# A Minibinder Against Trichoplax Glutathione Transferase

The target is glutathione transferase from Trichoplax, possibly one domain of it. The binder is a minibinder of 67 residues.

Target: MVAIKLTYFNAPGRAEIVRLILAQGGVEYTDERIEGKDWPEAKTYLAGKTSLEQAQADEIFDFLTQDLQEHIIKFMFVEKDEDKKAELKKKFIEETAPKGLGFLEKRLENNGGEYFTGNLSYADLAFYQFGKFTEDLLDLEEMAKNFPKLAALYGRVSELPNVKKYKESQS

Starting binder: SEELVTVYVDEFIADLLIRYAGRMVSNGASPEKIKQFLAIIGRASKEESEEETEELAREASEDFINN

Structure prediction before any mutation:
């Protein structure tokens, strides 16, 4: 028997995706959060042989992180000039996010409209976390109007019993 | 007796867990198999390189999914 303790640095985004994945998997562990961690700038991503569904899930996760969340990180954490921050934020809201969500909406439609790969995967959990992370940044009512399948997916994930229980424990 | 394994989750470990523990969850791996995987990663991350740790993660996750 082994007991697990996860010690997270207080990092945006990725730590919550880990917690969502473990919650969905029914994994019990001690959740310890600490502050003051510096983040590494770059990681080399190694590709291996994966099933088609795993490759599709990896593609969606990479898109969310590299093509969407990286733009948010730039204007929130990297850019120091307030005028440039506002310009990058405006571009994200008006151009980058609508284009990216449009791509994701089409991918969801092409795979039956329920989950990104046709079955529930960690890509759907990553999308849910993206939605939570951006809820004060994006107009969610407008996004739901323009991207109804993504909105339904967000709701579907939020109602997963393990996800719901986890979110309720986070008072 | 029960062993405690602490996993220090920096950006590298977080991405590794998202991908490989995420795949295990997506494929219906039991909570006990996922805990064993976390223990492997927790031990490896303390003593091995990032490259070796990721290789262990890939091998262990594939084994737990397939068996």
């Amino acid at each position: 028997m082994v007991a697990i303790k996860l010690t997270y640095f207080n990092a945006p985004g990725r730590a919550e995706i880990v917690r969502l994945i473990l919650a969905q998997g029914g994994v019990e562990y001690t959740d310890e959060r600490i502050e003051g961690k510096d983040w590494p700038e770059a990681k080399t991503y190694l590709a291996g042989k994966t099933s088609l569904e795993q490759a599709q899930a990896d593609e969606i996760f990479d898109f969310l992180t590299q093509d969407l969340q990286e733009h948010i990180i730039k204007f929130m954490f990297v850019e120091k000039d307030e005028d440039k921050k506002a310009e990058l934020k405006k571009k994200f809201i008006e151009e980058t996010a609508p284009k990216g969500l449009g791509f994701l909406e089409k991918r969801l439609e092409n795979n039956g409209g329920e989950y990104f790969t046709g079955n529930l995967s960690y890509a759907d959990l990553a999308f849910y976390q993206f939605g939570k992370f951006t809820e004060d940044l994006l107009d969610l009512e407008e996004m739901a109007k323009n991207f109804p399948k993504l909105a339904a997916l967000y709701g579907r994930v939020s109602e997963l019993p393990n996800v719901k229980k986890y979110k309720e424990s986070q008072s | 007796s029960e062993e405690l394994v602490t996993v220090y989750v920096d950006e590298f470990i977080a991405d590794l867990l998202i991908r490989y523990a995420g795949r295990m969850v997506s494929n219906g791996a039991s909570p006990e198999k996922i805990k064993q995987f976390l223990a492997i990663i927790g031990r490896a991350s303390k003593e091995e390189s990032e490259e070796e740790t990721e290789e262990l993660a890939r091998e262990a996750s594939e084994d737990f999914i397939n068996n």

## The strand edge and the helical face

The target offered two surfaces. One was the exposed edge of a strand, V2 to Y8, where the binder's own first strand paired backbone to backbone. The other was a helical face including R14, V18, I21, Q54, D58 and F61, bordered by a loop from K43 to T50. Binder helix 1 lay across that face, and helix 2 covered I4, L22 and V27. Structures and changes in binding alike were computed with a structure prediction model, not measured in the lab.

## Along binder helix 1

The first variant carried two mutations, D10->G in the loop before helix 1 and S26->A near that helix's far end. Together they were predicted to be neutral, so the starting design remained the running best. S26 had packed on target S121, and its side chain had hydrogen-bonded to the backbone of Y122; A26 lost that bond and only grazed L120 and S121. Residue 10 made only slight contacts either way. The lost hydrogen bond probably counted for little, unless D10->G offset it.

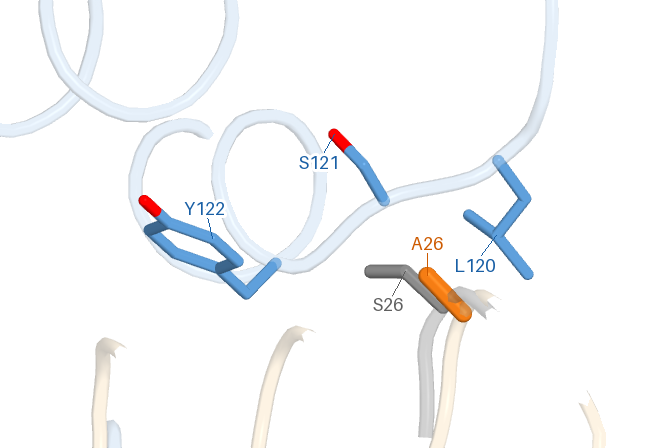
S26->A in the binder, with the old side chain gray, the new one orange, and target residues L120, S121 and Y122 blue. In every panel, a dashed line is a polar contact in that particular model; the description keeps to bonds found in a majority of the models.

Next came R23->T, in the middle of helix 1. Predicted affinity rose, and T23 was carried forward. R23 had packed on target T50 and Q54 and formed a salt bridge with D58. T23 kept only Q54, now with a hydrogen bond. Binder R19 also paired with D58, so the second arginine may have been dispensable.

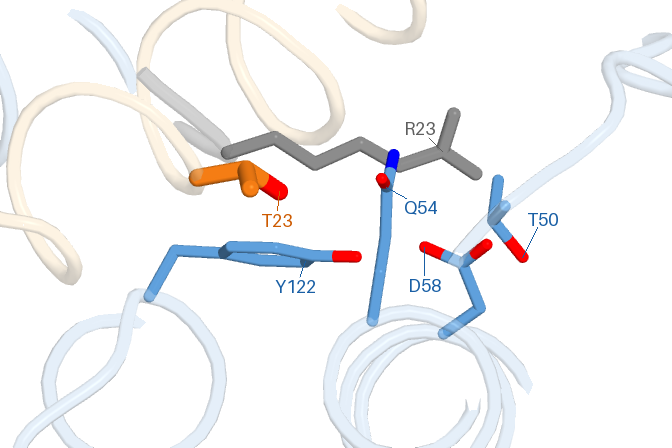
R23->T in the binder, with target residues T50, Q54, D58 and Y122.

One helical turn back sat R19, and the next variant was R19->K. It scored below the running best in silico, which stayed as it was. R19 had packed on L46, D58 and F61, with salt bridges to D58 and D62; K19 kept only L46. Lysine is also positively charged, so charge without the contact to D58 was apparently not enough.

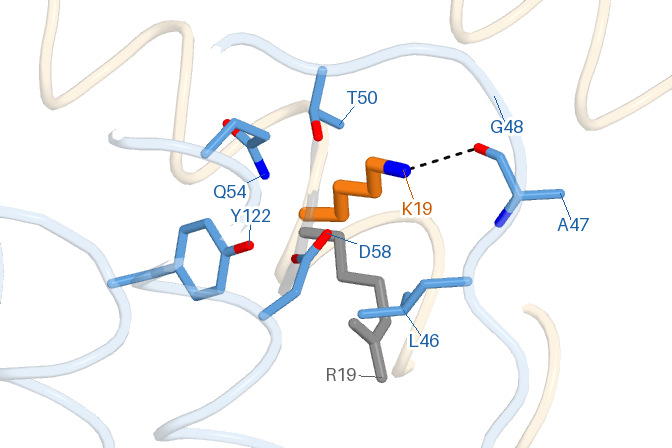
R19->K in the binder, with target residues L46, A47, G48, T50, Q54, D58 and Y122.

At the start of helix 1, F12->L was predicted to be neutral and was not adopted. F12 had packed on target Y45, while L12 held no steady contact with the target. That aromatic contact seemingly contributed little to the prediction.

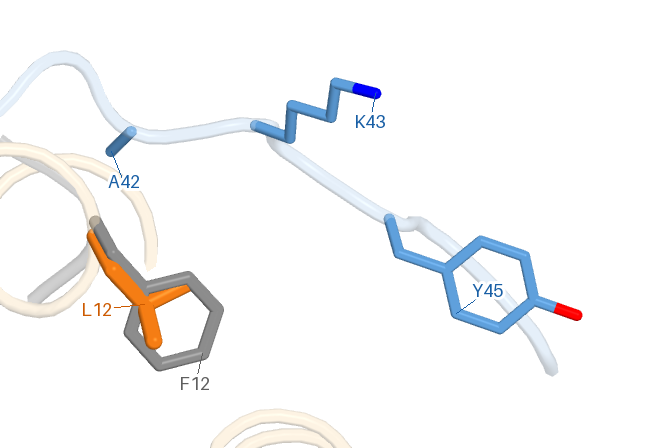
F12->L in the binder, with target residues A42, K43 and Y45.

## Helix 2 and the paired strand

P31->I, in helix 2, left predicted affinity about where it was, and P31 stayed. The proline had packed on target G26; the isoleucine touched both G26 and V27. The extra greasy contact was probably too small to matter.

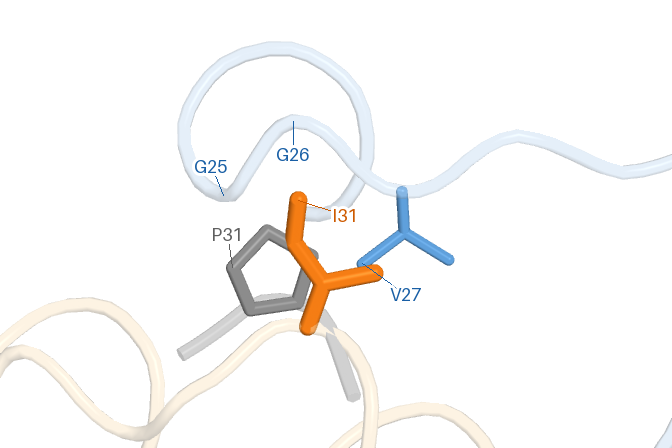
P31->I in the binder, with target residues G25, G26 and V27.

T6->Q changed a side chain on the binder's pairing strand. In silico it performed level with the running best, which kept T6. Both residues packed on target K5, and Q6 added a hydrogen bond to T7. One more polar contact here seemed to bring no clear benefit.

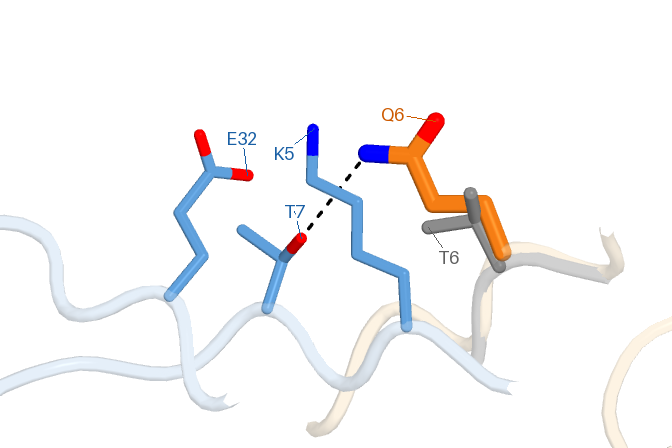
T6->Q in the binder, with target residues K5, T7 and E32.

Two mutations then arrived together, R19->A in helix 1 and L38->A in helix 2. The pair was predicted to be deleterious, and neither was kept. R19 had held L46, D58, F61 and D62, while L38 had packed on I4 and L22. The model placed neither alanine with confidence. Alanine is too small to replace either side chain, which plausibly explains the loss, but the two effects cannot be separated.

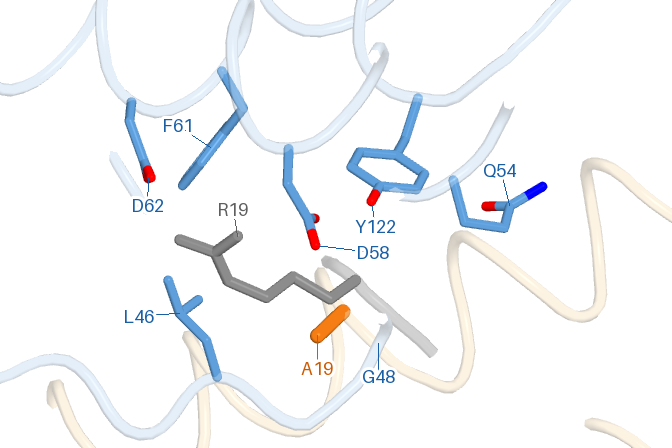
R19->A in the binder, with target residues L46, G48, Q54, D58, F61, D62 and Y122.

## Facing R14 and D58

The next variant joined D10->L, in the loop, to E11->V, at the start of helix 1. It was predicted to be neutral, so D10 and E11 remained. D10 had only brushed W39, and L10 packed on F9. E11 had formed a salt bridge with target R14 and touched A42; V11 merely packed on R14. The lost charge pairing may have been partly redundant, since binder D15 also paired with R14.

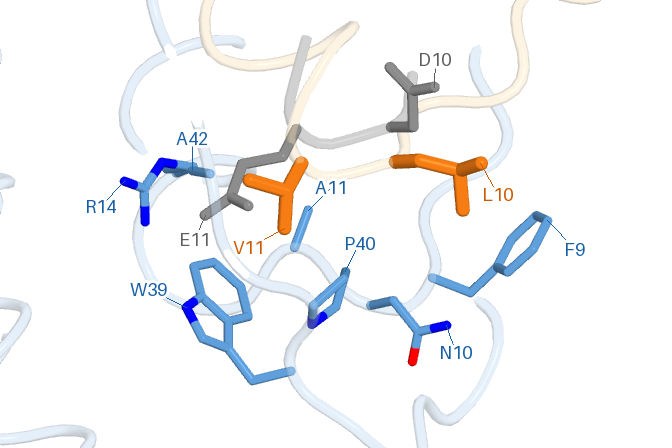
E11->V and D10->L in the binder, with target residues F9, N10, A11, R14, W39, P40 and A42.

R19->H returned to the middle of helix 1. It neither outperformed nor underperformed the running best in silico, and R19 stayed. H19 gave up the salt bridges with D58 and D62, but hydrogen-bonded to Q54, D58 and the backbone of G48. Keeping a polar link to D58, which K19 had lost, may be why histidine held level.

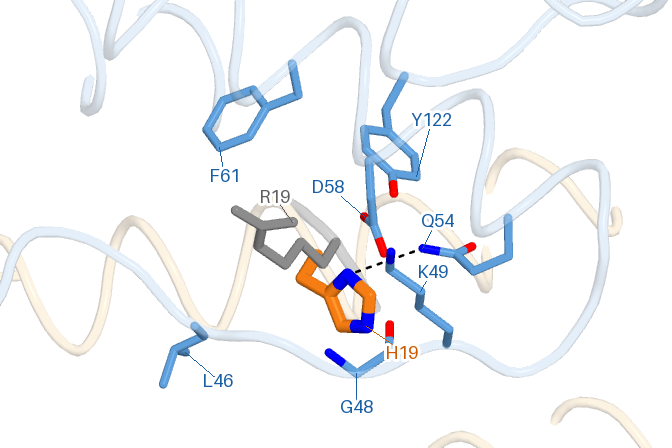
R19->H in the binder, with target residues L46, G48, K49, Q54, D58, F61 and Y122.

E11->T was tried alone. Predicted affinity rose by a large margin, and T11 joined T23 in the running best. The salt bridge with R14 and the contact with A42 went, while packing on R14 remained. Nearby, R19 now also reached T50 and Q54. The listed contacts do not fully explain so large a gain; a small, uncharged side chain may simply suit this spot better than glutamate.

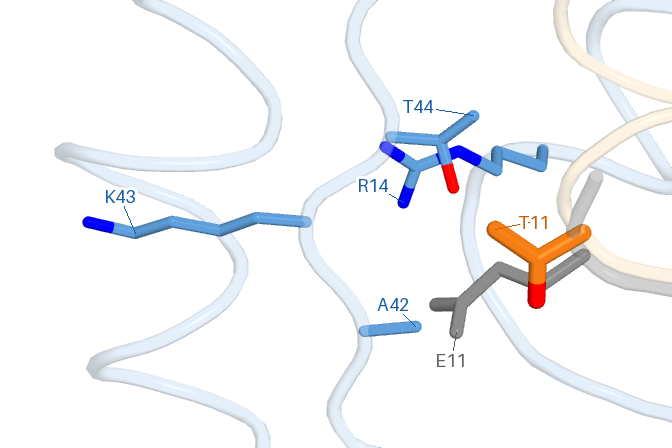
E11->T in the binder, with target residues R14, A42, K43 and T44.

I18->K put a charge into the greasy center of helix 1. The change was predicted to be neutral, and I18 was retained. The isoleucine had packed on R14, I17, V18, I21, F61 and Y122. K18 lost R14 and V18 but formed a salt bridge with D58, which may have paid for the lost packing.

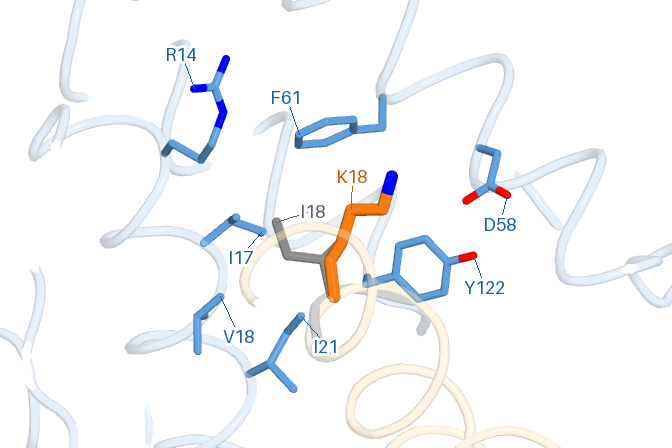
I18->K in the binder, with target residues R14, I17, V18, I21, D58, F61 and Y122.

With R19->L, predicted affinity fell steeply, and the arginine stayed. R19 had by now packed on L46, T50, Q54 and Y122 while pairing with D58. L19 kept only L46 and Q54. Leucine cannot answer the negative charge of D58, a likely reason for the drop.

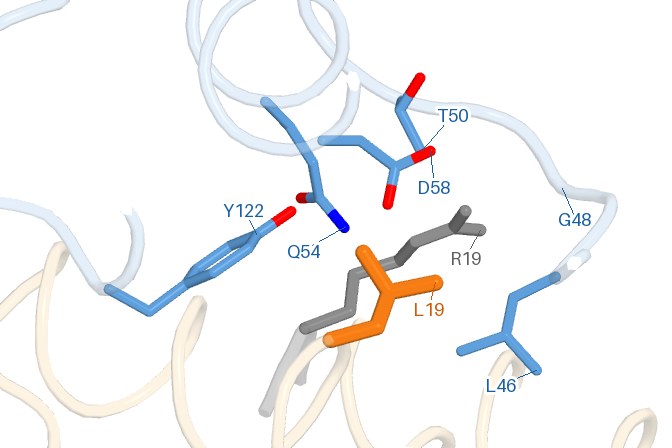
R19->L in the binder, with target residues L46, G48, T50, Q54, D58 and Y122.

D15->F in helix 1 was then combined with K35->I in helix 2. The pair scored below the running best in silico, and both were dropped. D15 had packed on R14, T44 and L46, with a salt bridge to R14; F15 touched only Y45. K35 had hydrogen-bonded to the backbone of V2 and packed on I4 and V27, and I35 kept the packing alone. Losing the charge pairing with R14 may have hurt, but this variant could not say which mutation was responsible.

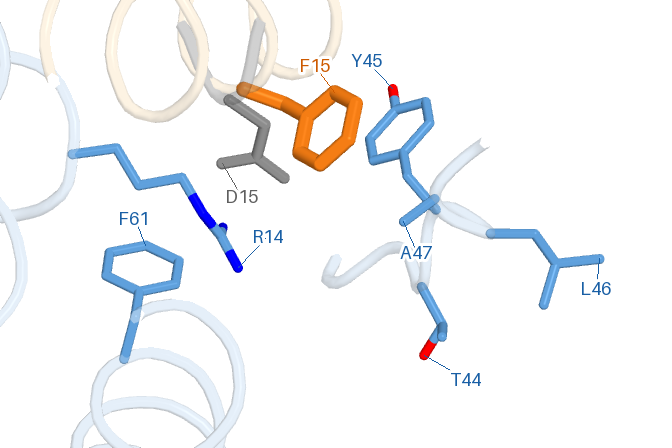
D15->F in the binder, with target residues R14, T44, Y45, L46, A47 and F61.

## From the strand's end into helix 1

V9->I sat in the loop just after the pairing strand. It was predicted to be deleterious, so V9 remained. Both residues kept their backbone pairing with target T7 and their packing on Y8, but I9 lost L6. The larger side chain perhaps fitted less well.

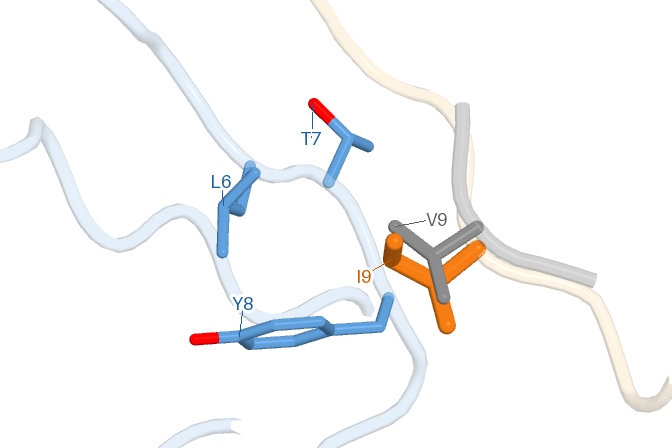
V9->I in the binder, with target residues L6, T7 and Y8.

L16->I, in helix 1, was predicted to be neutral, and the leucine stayed. L16 had hardly met target L46, whereas I16 packed on it. Two greasy side chains of equal size would be expected to behave much alike here.

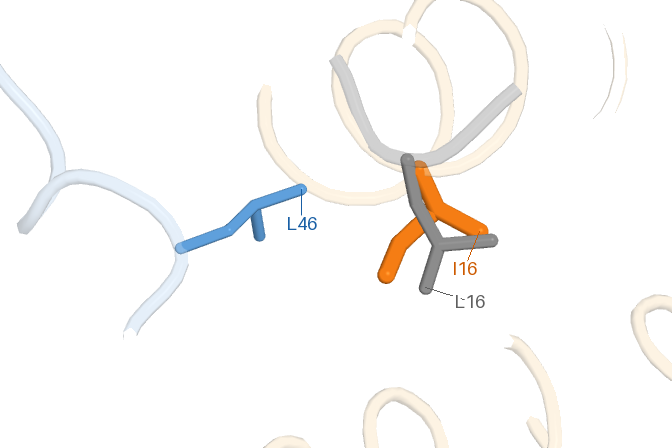
L16->I in the binder, with target residue L46.

T11->E, at the start of helix 1, came with E47->K in helix 2. Predicted affinity dropped sharply, and neither was adopted. T11 had packed on R14; E11 made only glancing contact with R14, A42 and K43, and the old salt bridge did not return. Residue 47 had no steady contact before or after. The fall fits the earlier gain from E11->T, though E47->K cannot be fully cleared.

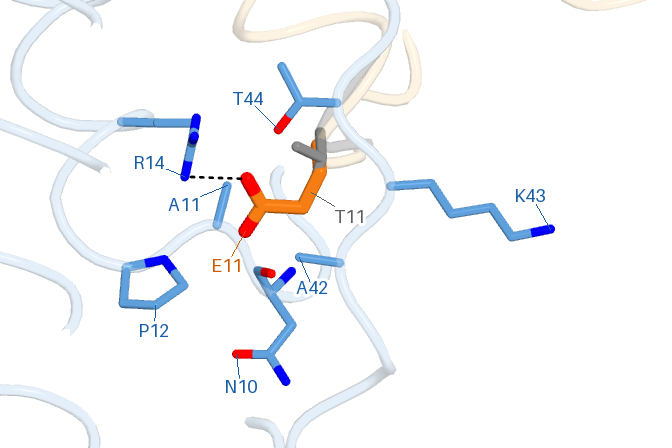
T11->E in the binder, with target residues N10, A11, P12, R14, A42, K43 and T44.

## The strand edge and helix 2 again

L4->F, on the pairing strand, was paired with K35->I in helix 2. The variant outperformed the running best in silico, and both mutations were carried forward. F4 packed on target A3, as L4 had. I35 gave up the hydrogen bond to V2's backbone but packed on V2, I4 and V27. A greasy side chain plausibly suits those greasy neighbors, yet the gain belongs to the pair.

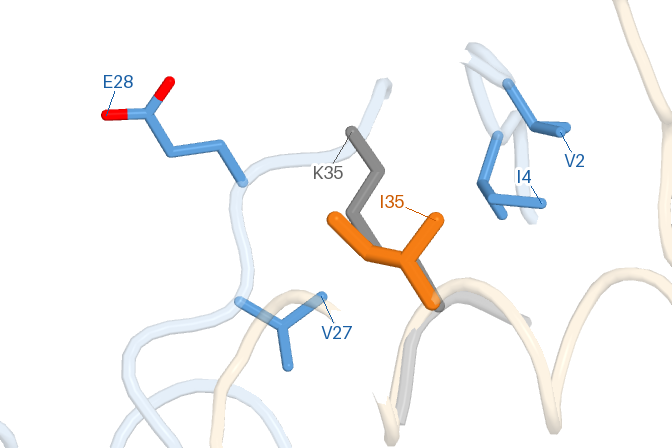
K35->I in the binder, with target residues V2, I4, V27 and E28.

V5->Y also lay on the pairing strand. It brought a predicted loss, and V5 was kept. Y5 preserved the backbone pairing with A3 and K5, still packed on V2, and added I4. The contacts therefore do not explain the result; tyrosine's bulk may have carried a cost they do not show.

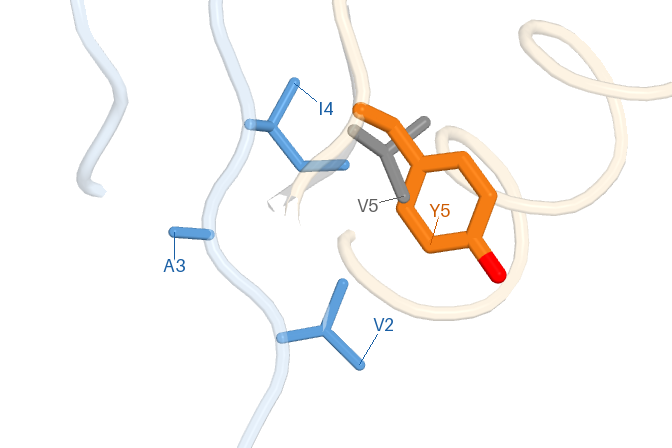
V5->Y in the binder, with target residues V2, A3 and I4.

The overall best was thus the starting design with L4->F, E11->T, R23->T and K35->I, predicted to bind far better than the start.

Final binder: SEEFVTVYVDTFIADLLIRYAGTMVSNGASPEKIIQFLAIIGRASKEESEEETEELAREASEDFINN

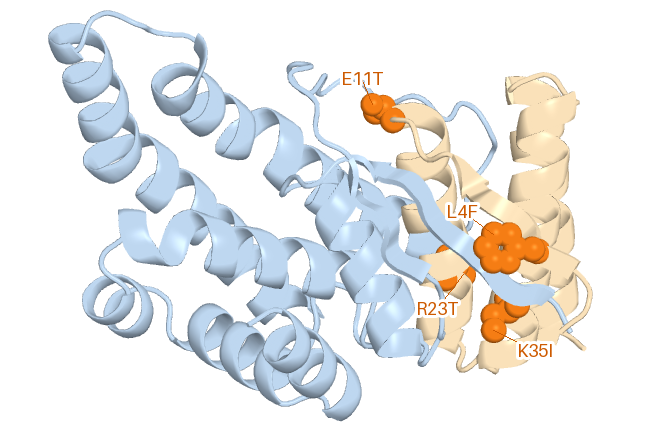
The whole final complex, with the target pale blue, the binder pale orange, and the side chains that differ from the start as orange spheres.

## What this target wants from a binder

The predictions favor a strand that pairs with the target's edge from A3 to T7, with valines kept at binder positions 5 and 9: a larger residue at either place scored worse, even with the pairing intact.

On helix 1, position 19 matters most clearly. It wants a side chain that makes a polar link to D58. Arginine did so and histidine held level, while lysine, which lost that link, scored worse and leucine far worse. With arginine at 19, position 23 favors threonine over a second arginine.

Position 11, beside R14, favors small, uncharged threonine over glutamate. D15 is probably better left to pair with R14, although its replacement was tested only alongside K35->I. Position 18 tolerated either greasy packing or a lysine that reached D58.

On helix 2, isoleucine at 35 looks suitable against V2, I4 and V27, but it was favored only together with F4 and failed beside F15. Leucine at 38 fills the space by I4 and L22; trimming it was tested only with the loss of R19, so its own weight remains uncertain.

What to avoid, then, is bulk on the pairing strand at 5 and 9, glutamate at 11, and anything at 19 that lets go of D58. Extra contacts alone were a poor guide to predicted gains. Whether any of these designs truly binds is still unknown.